The target is an EthD domain-containing protein from Alphaproteobacteria.

Target sequence: MPIRSVTLGLALCTISQAYAAPPVSTQNAPAAGPVTVEYYYRVRWGAMDEFLRLYRKNHEPILREMKKAGWITRIEERQPFTHMAGGQRWDIRVTIVYRDAESAVGAGGRYDEAALAVTQRLYPDGTALALEEAKRFSLIEEHWDVVVKPVSAD

Starting nanobody, numbered sequentially along the chain: EVQLVESGGGVVQPGGSLRLSCAASGFTSRPDYEYWYRQAAGIERELIASIGNDGNTAYVDSVKGRFTISRDNSENTMYLQMNSLRAEDTGLYYCAKDQAKSLKEFLFGLPDRFVWGQGTLVTVSS

Predicted complex (target, then binder):
């Protein structure tokens, strides 16, 4: 039965190499399912109306199209109802649920290609878009994001 | 490693002209967009102009028709031609290049992705 021994050797090598190739992320992102990202903005004093105007004009329509296309499953925007103090202040939080990890944190993938196509269709003058978005960014004191996951219910 | 150096600032009378230069070094690829900003005393930096890799330009209303952004790709240098200067144009002028590698970085406003020059002073005095 020498043929069966050779087959087992090849199967073990194949199994070992397949399991070793992709490292598992330790960043708490879900490996296979939807990925939730919370984006926080601290906006300069007196600039919130202009920030929101530019966000709604130049950014939100892209997100909405990506949701229609199924890359994003949920978009939620929140402001603090009460006051936040000091260095922990944020003025708007945008929560986005992406369909998968590549869409959320990948670079140069299918999400990025789709988003570029949407952006070019909605904003054919890319330099004018870049100017207004750079203006919106200049209104930001601080911006950060966090990939989040549910706390286990039990 | 990457550096932007502005030059061409100086003192000029109202109605005068200046041409600012932004020399870039240490870049391994061209960013999609490049910008001019200015900052008057006691005021936050104000974006004034952008230029894309295709040479297309855009301006804020306060400088439109008076300022022209351009680029010489052979010298890796960006310019701002400032005409019909006014007292309110006085300030420190910065060039900036966006290092965003993806559309997601571009859209989500990571302000620390810009490379900035140290600025060149423009004074418009009567």
């Amino acid at each position: 039965m020498p043929i069966r021994s050779v087959t087992l050797g090849l199967a073990l090598c194949t199994i070992s190499q397949a399991y070793a190739a992709p490292p598992v992320s330790t960043q708490n992102a879900p490996a296979a399912g939807p990925v939730t990202v919370e984006y926080y903005y601290r906006v300069r004093w007196g600039a919130m109306d202009e920030f929101l105007r530019l966000y709604r004009k130049n950014h939100e329509p892209i997100l909405r199209e990506m949701k229609k296309a199924g890359w994003i499953t949920r978009i939620e925007e929140r402001q603090p109802f009460t006051h936040m103090a000091g260095g922990q202040r944020w003025d708007i939080r945008v929560t986005i649920v992406y369909r998968d990890a590549e869409s959320a944190v990948g670079a140069g993938g299918r999400y990025d290609e789709a988003a570029l196509a949407v952006t070019q269709r909605l904003y054919p003058d890319g330099t004018a878009l870049a100017l207004e978005e750079a203006k919106r960014f200049s209104l930001i004191e601080e911006h950060w994001d966090v990939v989040v996951k549910p706390v286990s219910a039990d | 490693e990457v550096q932007l150096v502005e030059s061409g600032g100086g003192v000029v009378q109202p109605g005068g002209s200046l041409r600012l230069s932004c020399a870039a070094s240490g870049f391994t690829s061209r960013p999609d967009y490049e910008y001019w900003y200015r900052q008057a005393a006691g005021i936050e930096r104000e974006l004034i102009a952008s230029i894309g890799n295709d040479g297309n330009t855009a301006y804020v209303d306060s400088v439109k028709g008076r300022f022209t952004i351009s680029r010489d790709n052979s010298e890796n240098t960006m310019y701002l031609q400032m005409n019909s200067l006014r007292a309110e144009d006085t300030g420190l002028y910065y060039c900036a290049k966006d290092q965003a590698k993806s559309l997601k970085e571009f859209l989500f406003g990571l302000p620390d992705r810009f490379v900035w020059g140290q600025g060149t002073l423009v004074t418009v005095s009567s």

All structures and binding outcomes here are computed predictions, not experimental measurements.

## Mutant 1: S50H

The S50H mutant and the starting nanobody are predicted to bind about equally: true or false? False; the mutant fares far worse, and the start remains the incumbent, the best design so far. In CDR2, S50 hydrogen-bonds to the backbone of target T127 and lies against target L131. The mutant cannot be placed reliably on the target, perhaps because a histidine ring is too large for this close approach.

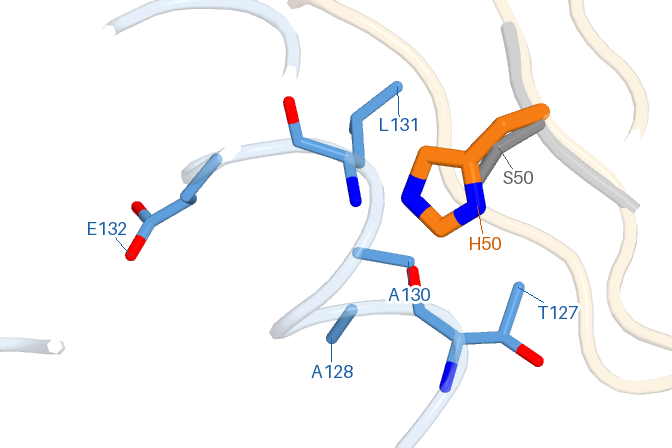
S50H laid onto the earlier pose, with the old side chain gray, the new one orange, and target residues including T127 and L131 blue. In every panel, a dashed line is a polar contact in that particular model; the text goes by what most predictions agree on, which may be fewer bonds.

## Mutant 2: L103I and L110G

What happens to binding with L103I and L110G, both in CDR3? It is predicted to rise, and this mutant becomes the incumbent. Isoleucine, which branches nearer the backbone, keeps leucine's contacts with target A115 and L116 and adds D112 on the same helix. Glycine at 110 gives up most of the contact with target H143. Neither mutation is tested alone, so neither can take the credit.

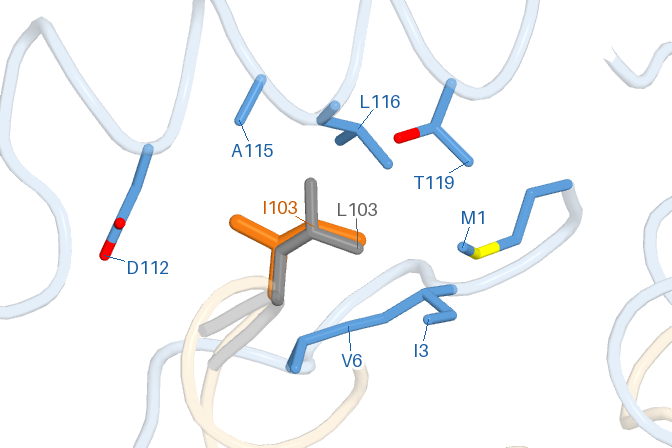
L103I with target D112, A115, L116 and T119.

## Mutant 3: S102T

Does S102T bring stronger binding than the incumbent's? No; predicted binding is about the same, and serine stays. S102 in CDR3 only grazes target D112, while threonine, with its extra methyl group, rests against target A107. That contact brings no evident benefit.

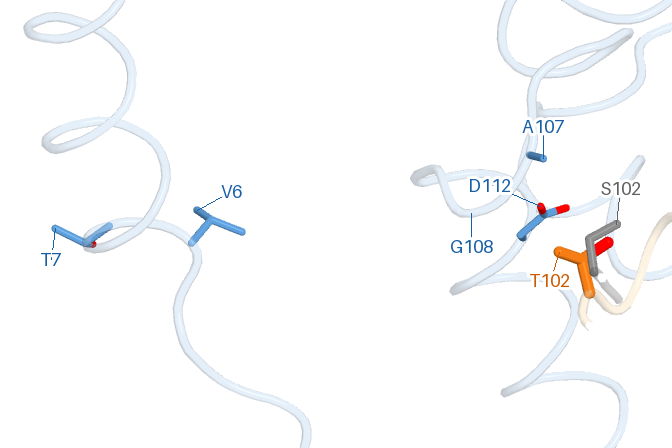
S102T with target A107, G108 and D112.

## Mutant 4: F108P

Would F108P leave the target more firmly bound? No, far less firmly in the prediction, so it is dropped. In CDR3, F108 nestles among target Y39, H59, L63 and I96, and its backbone hydrogen-bonds to target H143. Proline, lacking both the aromatic ring and a backbone NH, probably cannot fill that role, and meets target F137 instead. The binder shifts, gaining contacts through S102 and K104 but losing others through E44, I103 and F106.

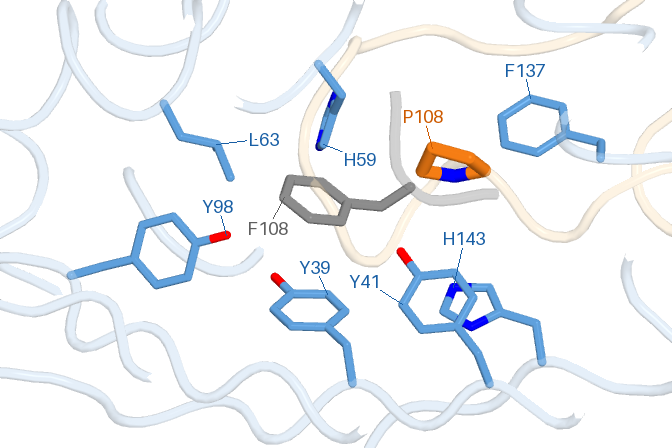
F108P with target Y39, H59, L63, F137 and H143.

## Mutant 5: F106L and F114Y

Does pairing F106L with F114Y help or hurt? It hurts predicted binding badly, and neither is kept. In the incumbent's CDR3, F106 touches target A130, and F114 covers target A134 and F137. The mutant has no dependable pose. Losing one ring or adding a hydroxyl to the other could disturb this nonpolar contact, but the effects cannot be separated.

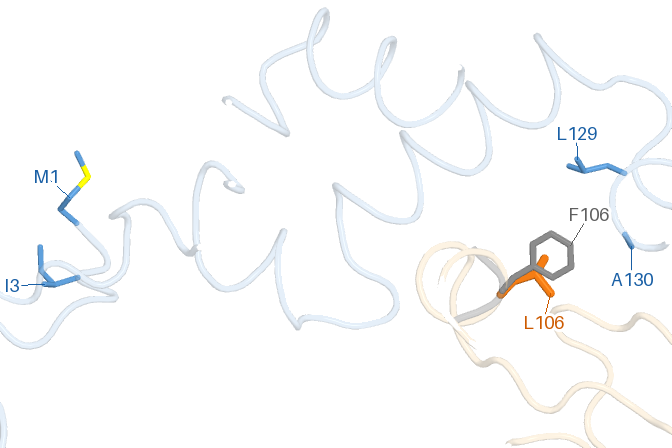
F106L with target L129 and A130.

## Mutant 6: D32S

The D32S mutant and the incumbent are predicted to bind about equally: true or false? True, and the incumbent stands. Neither residue at this CDR1 position touches the target consistently, which may be why removing the charge matters little. Binder P111 loses contact with target I140 at no apparent cost.

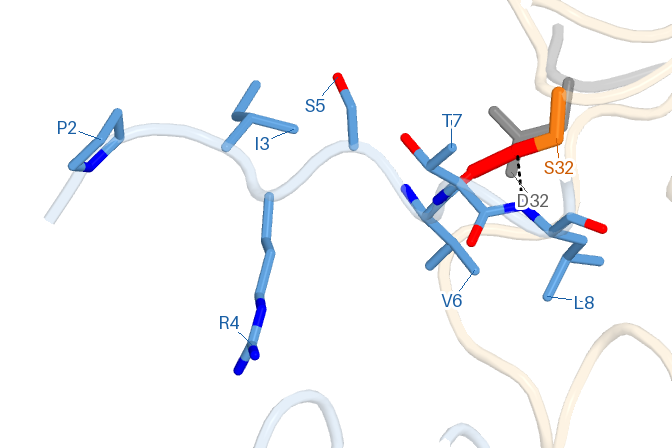
D32S with target residues P2 through L8.

## Mutant 7: D54Y

What happens to binding with D54Y? It is predicted to fall sharply, so aspartate stays. D54 in CDR2 only brushes target T127, and the mutant's placement is uncertain, so the contacts do not explain the loss. One possibility is that aspartate supports the loop's shape, as it often does in turns.

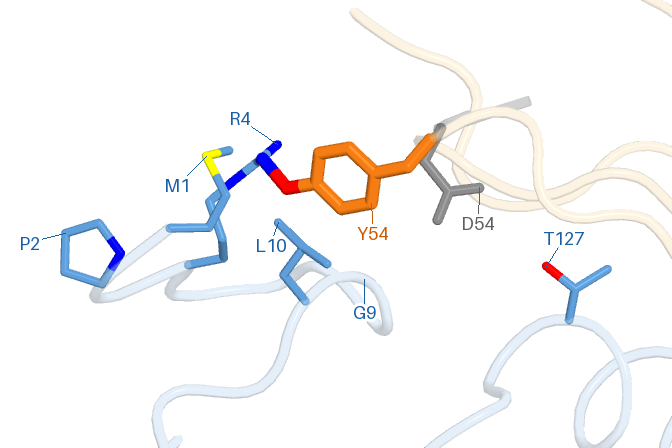
D54Y with target R4 and T127, among others.

## Mutant 8: Y59H

Does Y59H strengthen binding? No; it matches the incumbent in the prediction and is not carried forward. Either ring at this CDR2 position merely skims target L131, so there seems little to gain or lose.

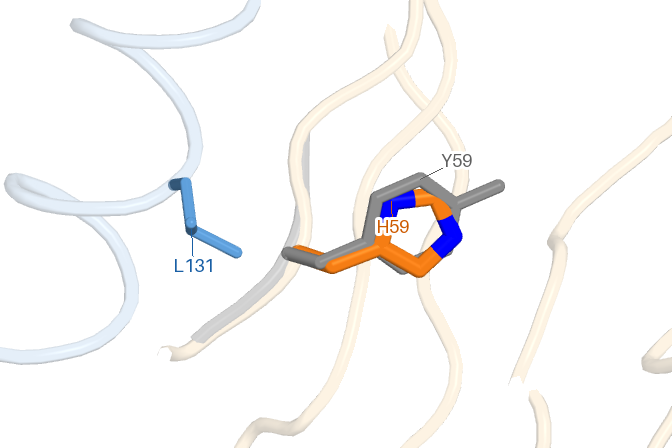
Y59H with target L131.

## Mutant 9: I103R

Is the target held more firmly with I103R? No, less firmly as modelled, and isoleucine stays. I103 fits against target D112, A115 and L116, whereas arginine retains only D112, with no salt bridge despite the opposite charges. Binder F106 and P111 also lose contacts, and binder L107 loses its backbone hydrogen bond to target H59. The long side chain may unsettle CDR3.

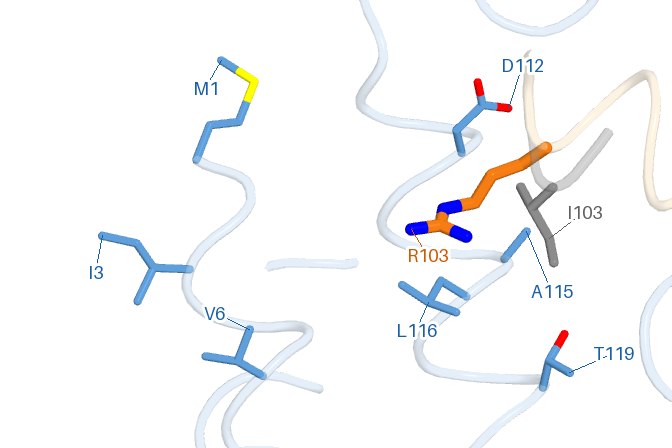
I103R with target D112, A115, L116 and T119.

## Mutant 10: Y33N and T57R

Do Y33N and T57R together help or hurt? They greatly hurt predicted binding and are discarded. Y33 in CDR1 lies across target G126, T127 and A130 and hydrogen-bonds to the G126 backbone, while T57 in CDR2 hardly reaches target T127. No reliable pose emerges for the mutant. Asparagine may cover too little surface, arginine may be hard to accommodate, or both.

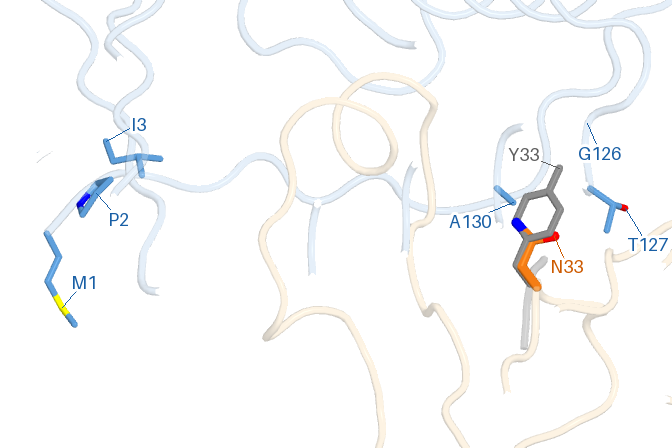
Y33N with target G126, T127 and A130.

## Mutant 11: I103L and F114G

A mutant with I103L and F114G is predicted to bind about as well as the incumbent: true or false? False; it ranks far lower and is set aside. It has no trustworthy pose to inspect. Leucine at 103 contacts the target in the starting design, whereas glycine at 114 removes the ring that covers target A134 and F137. That loss is a plausible cause, but F114G is never tested alone.

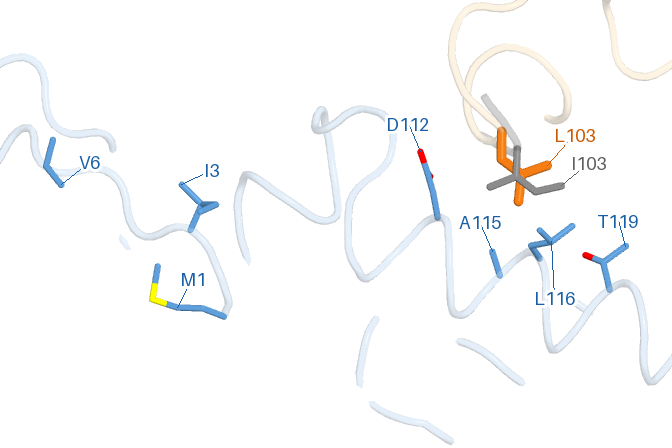
I103L with target D112, A115, L116 and T119.

## Mutant 12: P31F

What happens to binding with P31F? It is predicted to increase, making this the new incumbent. P31 in CDR1 has no lasting contact with the target, but phenylalanine reaches target L116. Covering that hydrophobic side chain appears to outweigh the contacts lost between binder P111 and target I140, and between binder R113 and target F137.

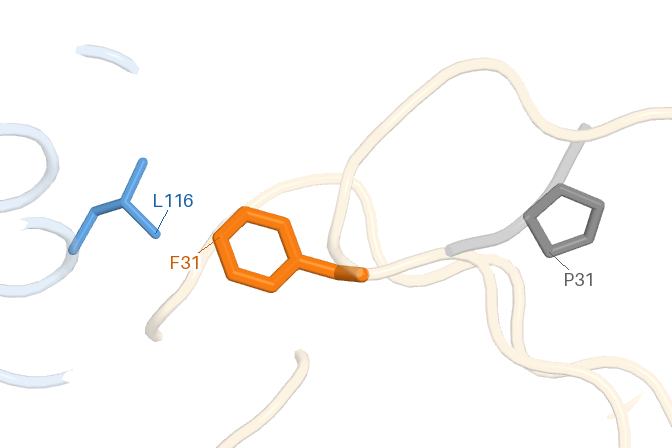
P31F with target L116, the old binder laid onto the new pose.

## Mutant 13: N56Y

Does N56Y give stronger binding than the incumbent's? No, predicted binding weakens, and asparagine stays. Both residues at this CDR2 position hydrogen-bond to target T127 through their own backbone, and the ring adds no contact. The contacts leave the decline unexplained.

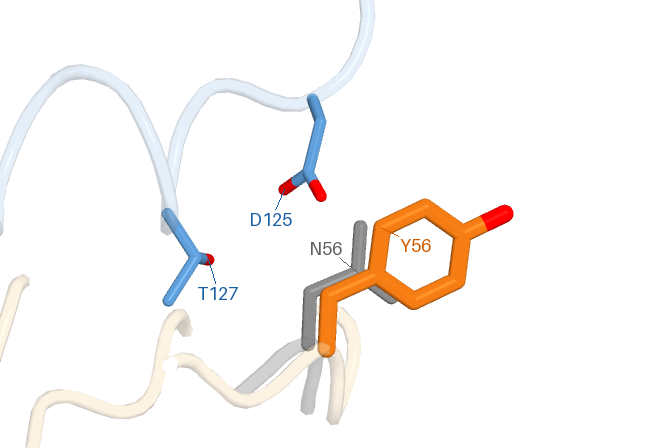
N56Y with target D125 and T127.

## Mutant 14: I51L

Would I51L leave the target more firmly bound? No, about as firmly in the prediction, so the incumbent remains. Both isomers make only glancing contact with target T127 from CDR2, and the interface appears indifferent to where this side chain branches.

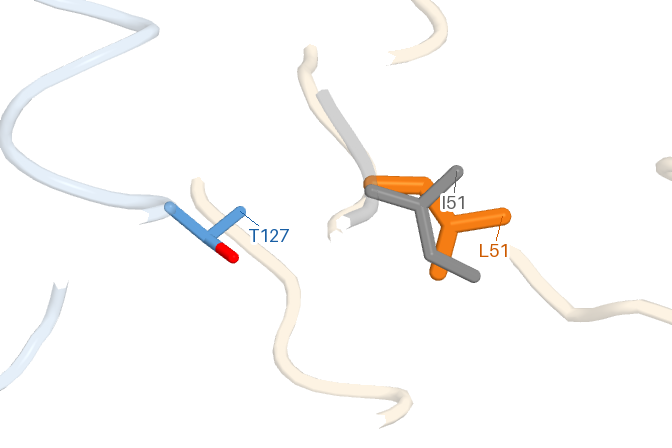
I51L with target T127.

## Mutant 15: I103E

Does I103E help or hurt? Neither, by the prediction, and isoleucine is retained. I103 now lies against target D112, A115 and T119. Glutamate touches target A115 and L116, hydrogen-bonds to T119, and bonds through its backbone to D112.

Nearby, binder K104 trades its salt bridge with target D112 for a backbone hydrogen bond, binder S102 meets target A107, and binder F106 leaves target L129. Gains and losses seem to cancel, so position 103 need not be strictly hydrophobic.

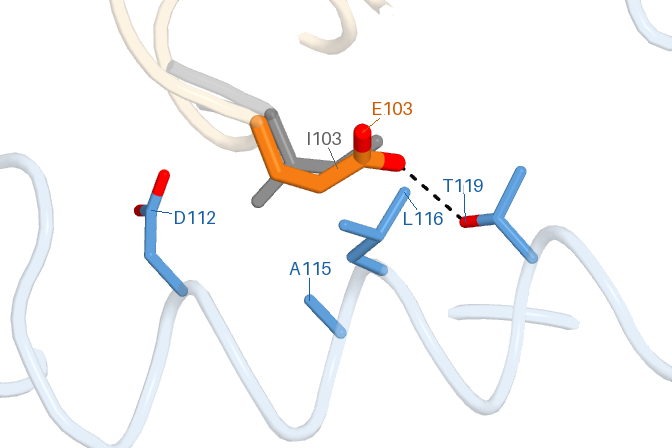
I103E with target D112, A115, L116 and T119.

## Mutant 16: D98F

The D98F mutant and the incumbent are predicted to bind about equally: true or false? False; the mutant is far better and takes over as incumbent. D98 in CDR3 makes no consistent target contact, whereas phenylalanine settles against target F137. Binder Y35 gains a hydrogen bond to the backbone of target A130, binder F114 gains contact with target A134, and binder P111 moves from target F137 to I140. Replacing a charge with a ring probably completes a hydrophobic cluster here.

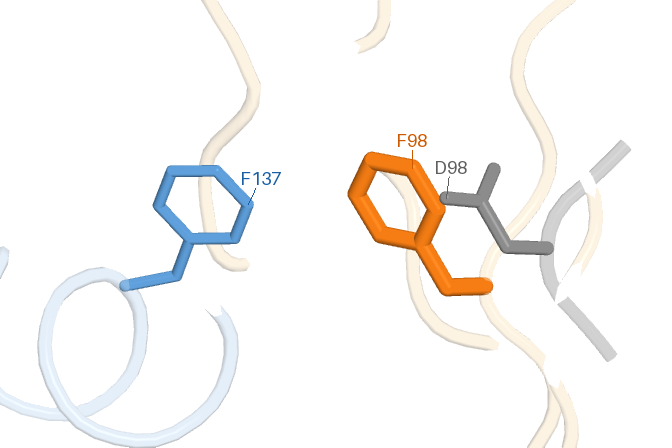
D98F with target F137.

## Mutant 17: I103W

What happens to binding with I103W? It is expected to fall, and the mutation is dropped. Tryptophan keeps isoleucine's contacts with target A115, L116 and T119, and hydrogen-bonds to T119 and, through its backbone, D112. Binder K104 trades its salt bridge with target D112 for a backbone hydrogen bond and loses its bond to target G106, while binder F106 moves from target L129 to E133.

Glutamate causes several of the same changes without penalty. Since arginine also ranks lower, excess size is a likelier explanation.

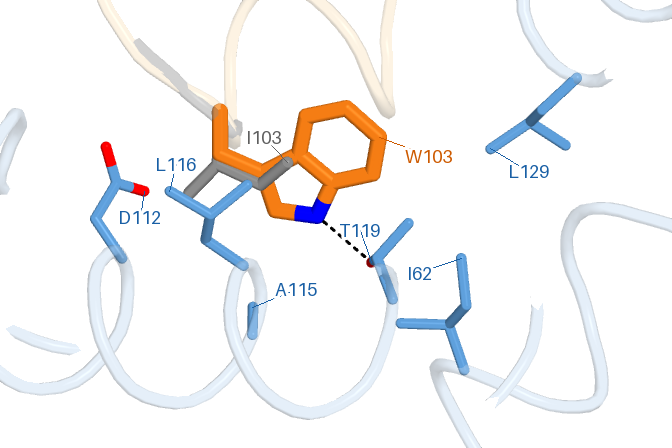
I103W with target D112, A115, L116, T119 and L129.

## Mutant 18: F114W

Does F114W bring about stronger binding? No, modelled binding weakens, and phenylalanine stays. Both rings rest on target A134 and F137, but with tryptophan, binder F108 loses target I96 and binder P111 loses target I140. The larger ring may keep its own contacts at the expense of the rest of CDR3.

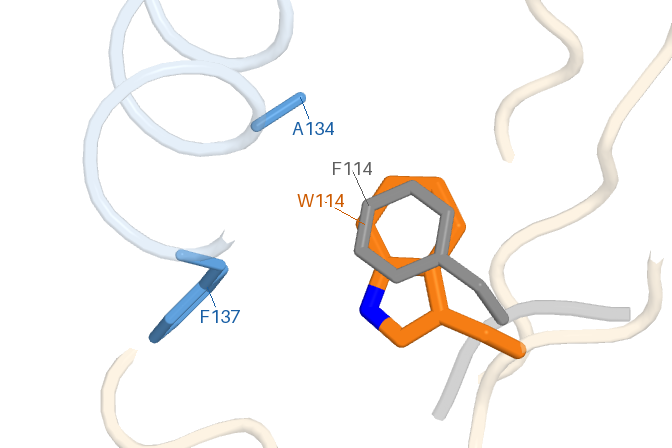
F114W with target A134 and F137.

## What this target wants

The best design overall is mutant 16, carrying P31F, D98F, L103I and L110G. It is predicted to bind far better than the start, with a confidently modelled interface.

Its sequence: EVQLVESGGGVVQPGGSLRLSCAASGFTSRFDYEYWYRQAAGIERELIASIGNDGNTAYVDSVKGRFTISRDNSENTMYLQMNSLRAEDTGLYYCAKFQAKSIKEFLFGGPDRFVWGQGTLVTVSS

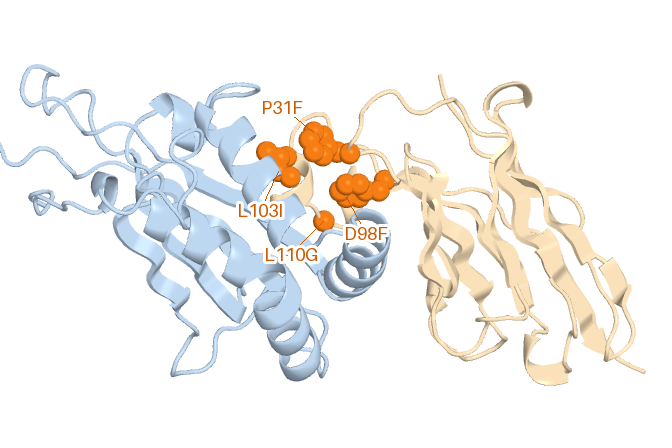
The whole final complex, with the target pale blue, the binder pale orange, and side chains that differ from the start as orange spheres.

The predictions favor aromatic rings against the target's nonpolar surfaces: binder F108 among target Y39, H59 and I96, binder F98 and F114 around target F137, and binder F31 on target L116. The gains traceable to single mutations both place phenylalanine where the binder had no steady contact.

Along the target helix from G126 to A134, the favored design uses binder Y33, Y35 and F106 for coverage, with small S50 and A58 at close range. Binder Y35 and S50 offer hydroxyls to the target backbone, and binder K104 and E44 pair with target D112 and R44, though Y35, A58, K104 and E44 are never varied. At binder position 103, moderate size appears to matter more than hydrophobicity.

The predictions disfavor larger rings at binder positions 50, 54 and 56, arginine or tryptophan at 103, proline at 108, and tryptophan at 114. The paired mutations that replace Y33, F106 or F114 also fare poorly, so keeping those rings is the cautious choice.